Substitutions in a minibinder against an Umbelopsis SRA1/Sec31 domain-containing protein

The starting design was a helical minibinder of 88 residues, set against a helical face of an SRA1/Sec31 domain-containing protein from Umbelopsis.

Starting design: MAEDISLEELRRRLRFALRNEGDNGGVVRMLRLLADIMRGRDSDLAKYLERLLAAEDPEEKRRLRRMILRYFKFETDEPLEEARFARD

Target, possibly a single domain of the protein: MTVKTTPPPPVDKPSPVEQFSAFTGRDFRTATIENHWIFKASEEVDVDVDSKVVHKVIMETVERCKAQFKTGMQKRMIDDTDRRMIQLLKKIDTHELNSDVLHQLCQLCQAMEKGDFTEAKDMHVKLMTKAYDDHGQWILGLKRLIDLDEKTTK

A model of the two together, with the target as the first chain:
Amino acid sequence: MTVKTTPPPPVDKPSPVEQFSAFTGRDFRTATIENHWIFKASEEVDVDVDSKVVHKVIMETVERCKAQFKTGMQKRMIDDTDRRMIQLLKKIDTHELNSDVLHQLCQLCQAMEKGDFTEAKDMHVKLMTKAYDDHGQWILGLKRLIDLDEKTTK
Amino acid sequence: MAEDISLEELRRRLRFALRNEGDNGGVVRMLRLLADIMRGRDSDLAKYLERLLAAEDPEEKRRLRRMILRYFKFETDEPLEEARFARD
């Protein structure tokens, strides 16, 4: 390892201004790798954005389903799903989801928001197979939410 | 008689196949047949079974078997069982 035989070096080696091109108008000719706080701040912003998207989509979808499914088995399903989604949102608020799971969940929510239920269901299968052990209660509830929401838009 | 396989018989065969920890050819063939049948009845379960058949890591296989068994129970009666326990 060890030698930097290095075009391209790991892109995080000091390069001038280009490291800062996306960072809000600063024009530094001699940026250095010590600006790693930029990467750390970017990850924290990504988690906050992911959390906000998931909160918004989940809450809006549950409300939409409740407005449509007011009696019978579908009402019991959405009420049970609502309880499971409350547990999910608590886990997000208490930082019990790792960032990979949260990001995958965010992508699933974005697919639902676009009405792409085929994509949302495919993403749910991946989430089930990767994360079920620690998240089974809300992941199973999420499946019902996707199915019920599909019925509200068809 | 394959056209008349009841859901209960499919459940029994699936549970048997999933509880066999060996990767012998008979169990693998049964799981592939069940995945094919489930494509017409529960496509998500079919996809889970396909992932199990593709997995090579024994620990991943154990995880997937556990997940599939719990998913199957959830889709059939888990909400009703939760209601019974909550009222006790």

From binder helix 3, Asp44 and Lys47 formed salt bridges with target Lys143 and Asp122, respectively, while Tyr48 and Arg51 lay along target Val125, Met128 and Thr129. Binder helix 4 stretched from Arg63 and Arg66, at target Asp133, through Met67, Arg70 and Tyr71 to Phe74, beside target Leu140. All structures and changes in binding described here were predicted, and none was measured.

Round 1. Arg66Glu + Met67Gln scored below the starting design. Binder Arg66 had paired with target Asp133, and Met67 had rested against target Met128, Thr129 and Tyr132. The variant could not be placed reliably. Charge repulsion or the loss of nonpolar packing could each have been responsible.

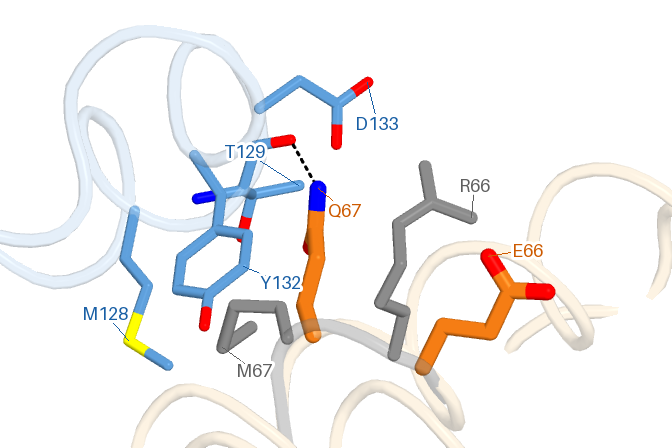
Arg66Glu + Met67Gln, with old side chains in gray, new ones in orange, and target Met128, Thr129, Tyr132 and Asp133 in blue. In every panel, a dashed line is a polar contact in that particular model; a bond that most other predictions lack is treated as absent in the text.

Round 2. Phe74Gln + Glu82Leu was computed to be unfavorable. Binder Phe74 had lain against target Arg84, Leu140 and Arg144, while Glu82 sat near the like charge of target Asp80. No dependable pose emerged, but losing the ring may have outweighed any relief of repulsion.

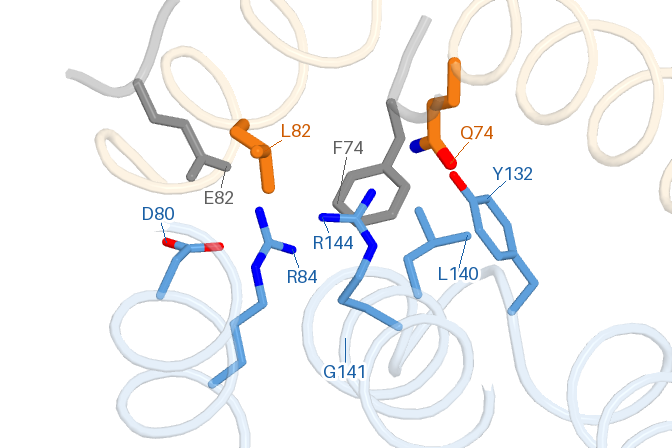
Phe74Gln + Glu82Leu with target Asp80, Arg84, Leu140 and Arg144.

Round 3. Met67Trp also scored below the starting design, and its placement was uncertain. The flexible methionine had fitted against target Met128, Thr129 and Tyr132, where a rigid indole was probably too bulky.

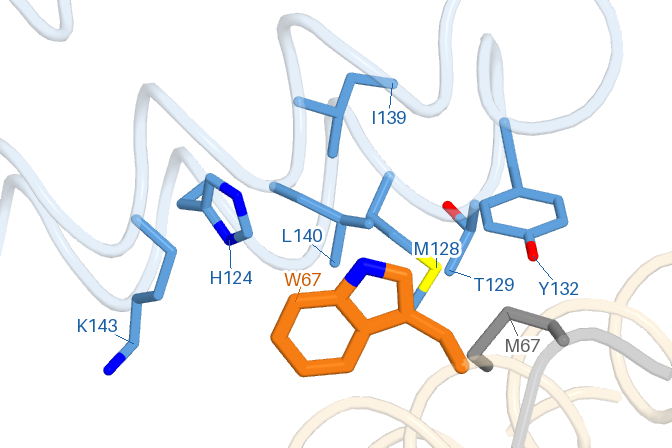
Met67Trp with target Met128, Thr129 and Tyr132.

Round 4. Tyr48Met was computed to be unfavorable. The binder's ring had covered target Val125 and Met128, and the variant had no trustworthy pose. This patch may prefer a flat aromatic face to a flexible chain.

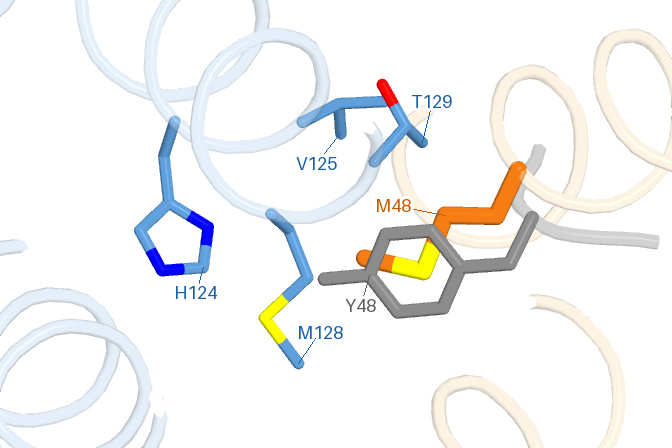
Tyr48Met beside target Val125 and Met128.

Round 5. Arg70Asp + Leu80Ala scored above the starting design and became the current lead. Binder Asp70 kept the contact with target Tyr132 and added a hydrogen bond to it, while loop position 80 made no lasting contact either way. Elsewhere, binder Glu82 came against target Arg76, and binder Arg66 lost its salt bridge. The hydrogen bond may have helped, but neither substitution was tested alone.

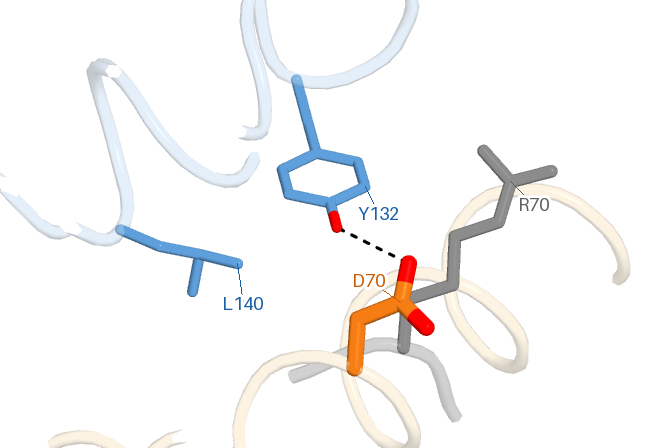
Arg70Asp with target Tyr132 and Leu140.

Round 6. Phe74Tyr scored below the current lead. The ring kept its contacts, reached target Gly141 and hydrogen-bonded to target Asp80, while binder Glu82 left target Arg76. Partly burying a hydroxyl may have cost more than the new bond returned.

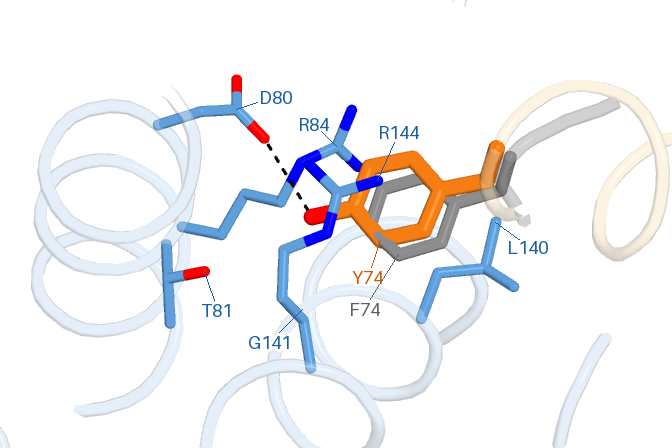
Phe74Tyr among target Asp80, Arg84, Leu140, Gly141 and Arg144.

Round 7. Asp44Lys was computed to be strongly unfavorable. In the current lead, binder Asp44 lay against target Val125 and Lys143. The variant found no reliable pose, plausibly because a long, positive side chain was repelled by target Lys121 and Lys143.

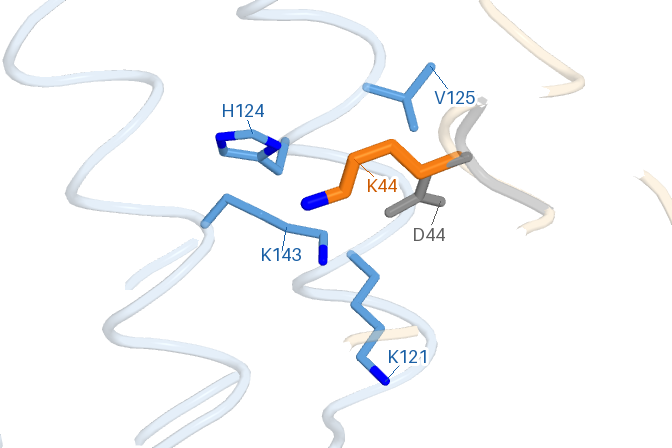
Asp44Lys laid onto the earlier design's pose, with target Lys121, Val125 and Lys143.

Round 8. Asp44Ser scored far above the current lead and was carried forward. The serine only grazed target Lys121, Val125 and Lys143. Binder Tyr71 switched from packing against target Lys143 to hydrogen-bonding with it, and binder Glu82 lost contact with target Arg76. A small, neutral residue may have let the lysine settle beside the tyrosine hydroxyl.

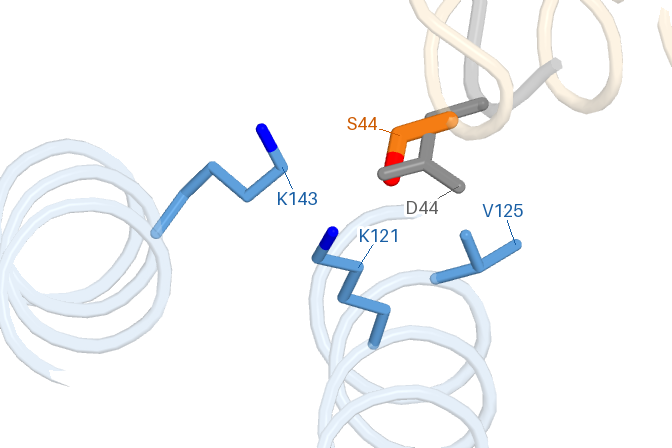
Asp44Ser with target Lys121, Val125 and Lys143.

Round 9. With Arg51His + Tyr71Leu, the design scored far below the current lead. Binder His51 lost the arginine's contact with target Thr129. Binder Leu71 touched target Leu140 and Lys143 but gave up Met128 and the hydrogen bond. A new salt bridge from binder Glu75 to target Lys143 evidently did not compensate, and either substitution could have caused the drop.

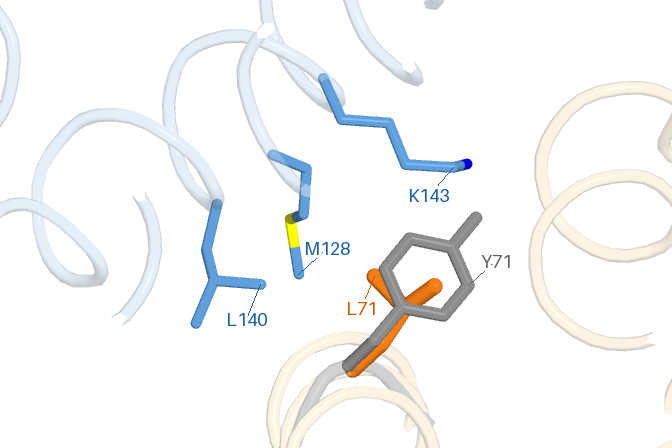
Tyr71Leu with target Met128, Leu140 and Lys143.

Round 10. Arg51Gln was computed to be favorable and joined the current lead. Where the arginine had by now only leaned on target Thr129, the glutamine also formed a hydrogen bond. Its shorter, neutral side chain probably matched the threonine hydroxyl better.

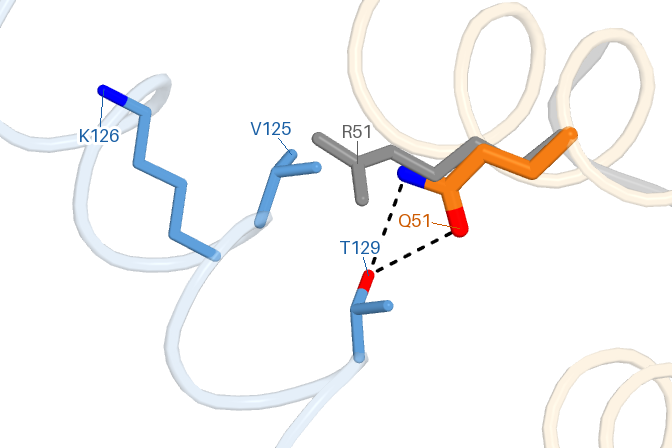
Arg51Gln near target Val125, Lys126 and Thr129.

Round 11. Glu75Asp scored far below the current lead. On binder helix 4, Glu75 had formed a salt bridge with target Lys143, despite the nearby target Asp147. Aspartate held no stable contact, suggesting that it was one methylene too short.

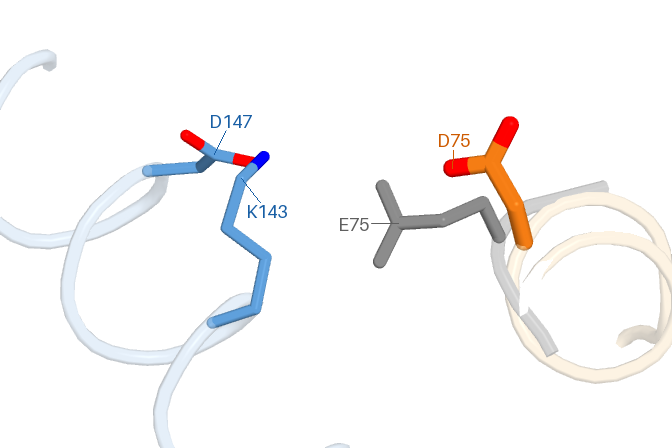
Glu75Asp with target Lys143 and Asp147.

Round 12. Tyr71Phe + Phe74Tyr was computed to be unfavorable. Binder Phe71 still covered target Met128 and Leu140 but could only touch Lys143, without hydrogen-bonding. Binder Tyr74 gained a hydrogen bond to target Arg84 and lost contact with Gly141. Given round 6, the added hydroxyl may explain some or all of the decline.

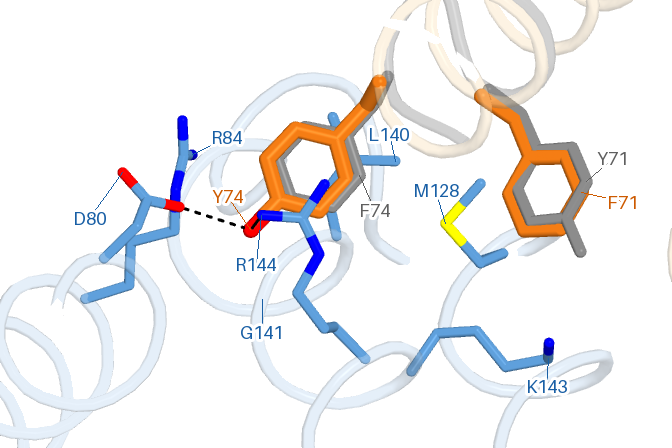
Tyr71Phe + Phe74Tyr with target Arg84, Met128, Leu140, Gly141 and Lys143.

Round 13. Glu21Asp scored level with the current lead and was not kept. Neither acid engaged the target from this binder loop.

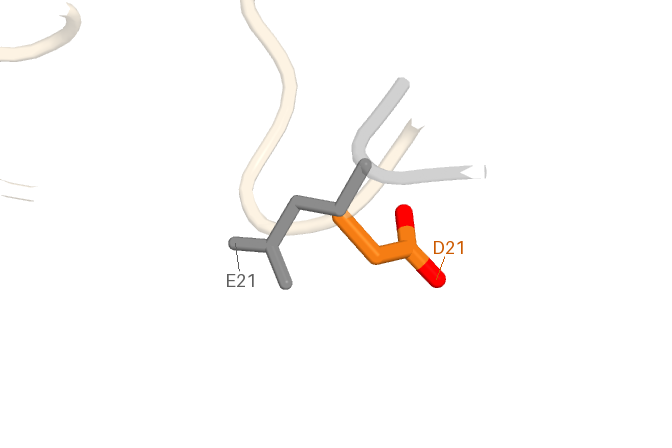
Glu21Asp, with no target residue near enough to draw.

Round 14. Tyr48Phe + Tyr71Phe scored below the current lead. Both binder rings kept their nonpolar contacts across target Val125, Met128 and Leu140, but the hydrogen bond from position 71 to target Lys143 disappeared. That loss was the likeliest cause, although an effect of binder Phe48 could not be excluded.

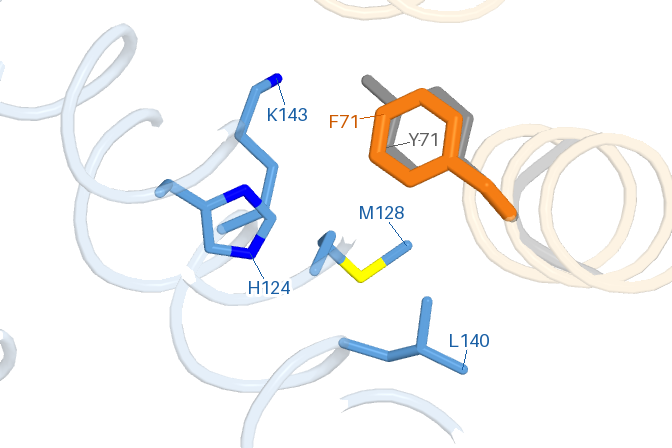
Tyr71Phe beside target Met128, Leu140 and Lys143.

Round 15. Asp70Tyr was computed to be unfavorable. The new ring touched target Tyr132 without the aspartate's hydrogen bond. A bulky aromatic group may have suited this site less than a charged one.

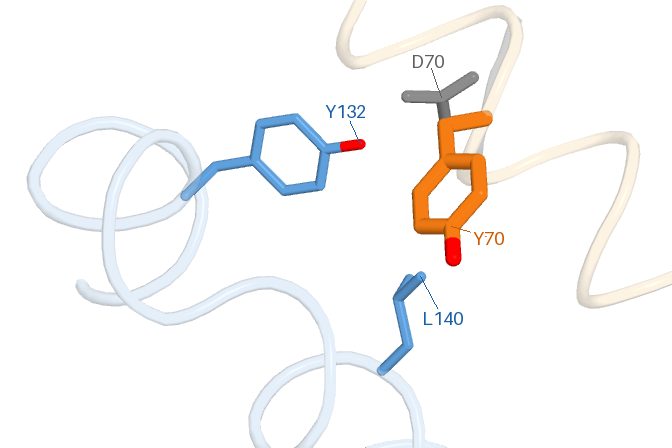
Asp70Tyr with target Tyr132 and Leu140.

Round 16. Asn24Asp was computed to be neutral, leaving the current lead in place. This binder loop position had no persistent target contact before or after.

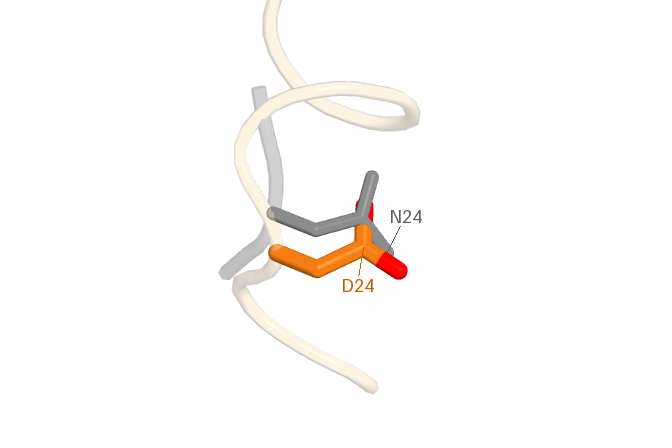
Asn24Asp, with no target residue within drawing range.

Round 17. Asp70Lys scored about even with the current lead and was not adopted. Lysine lay against target Tyr132 without a hydrogen bond. Neither that bond nor the negative charge therefore seemed essential, and the bond alone could not explain rounds 5 and 15.

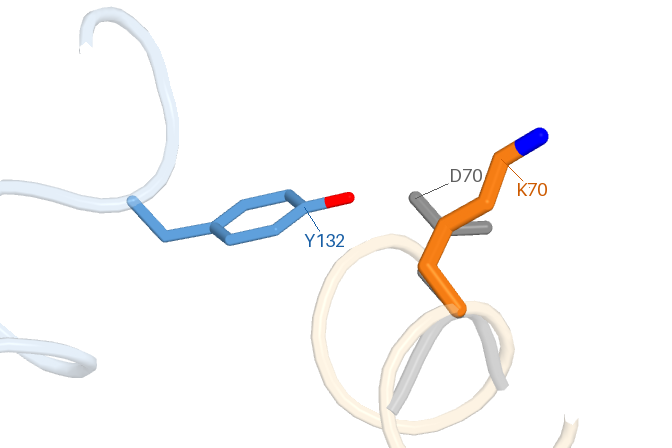
Asp70Lys beside target Tyr132.

Round 18. Tyr71Asn was computed to be strongly unfavorable. The binder's tyrosine had spanned target Met128 and Leu140 while hydrogen-bonding to Lys143. The variant could not be positioned with confidence, and a short amide probably supplied neither the surface nor the reach.

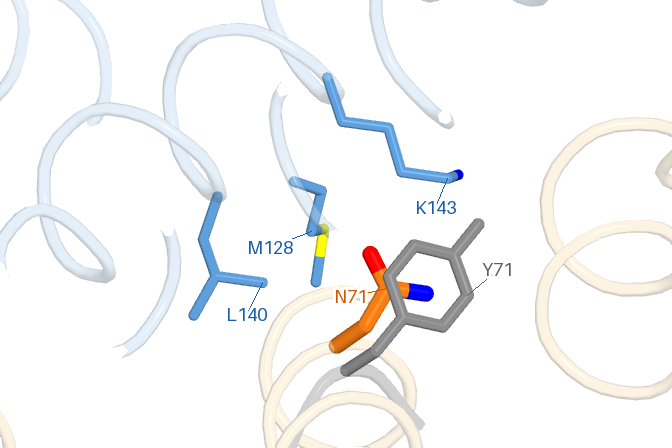
Tyr71Asn with target Met128, Leu140 and Lys143.

The best design came from round 10 and carried Asp44Ser + Arg51Gln + Arg70Asp + Leu80Ala. It scored far above the start, with a confidently predicted interface.

Final design: MAEDISLEELRRRLRFALRNEGDNGGVVRMLRLLADIMRGRDSSLAKYLEQLLAAEDPEEKRRLRRMILDYFKFETDEPAEEARFARD

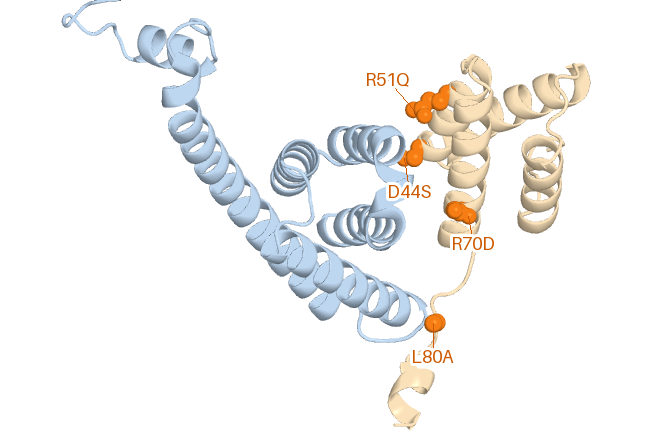
The final complex, with the target in pale blue, the binder in pale orange and the side chains changed from the start as orange spheres.

Against this target, the predictions favored a nonpolar core of binder Tyr48, Met67, Tyr71 and Phe74 over target Val125, Met128, Tyr132 and Leu140. They preferred an aromatic ring at 48, a flexible nonpolar chain at 67, a ring with a hydroxyl for target Lys143 at 71, and a ring without one at 74. Around that core, they favored a small, neutral residue at binder position 44, glutamine at 51 for target Thr129, and an acid at 75 long enough to reach target Lys143. Binder position 70 accepted aspartate or lysine. Binder Lys47, Arg63, Glu78 and Pro79 also touched the target but were never varied. The predictions weighed most heavily against lysine at 44, a shorter acid at 75 and designs lacking the ring at 71, and also disfavored bulky aromatics at 67 and 70.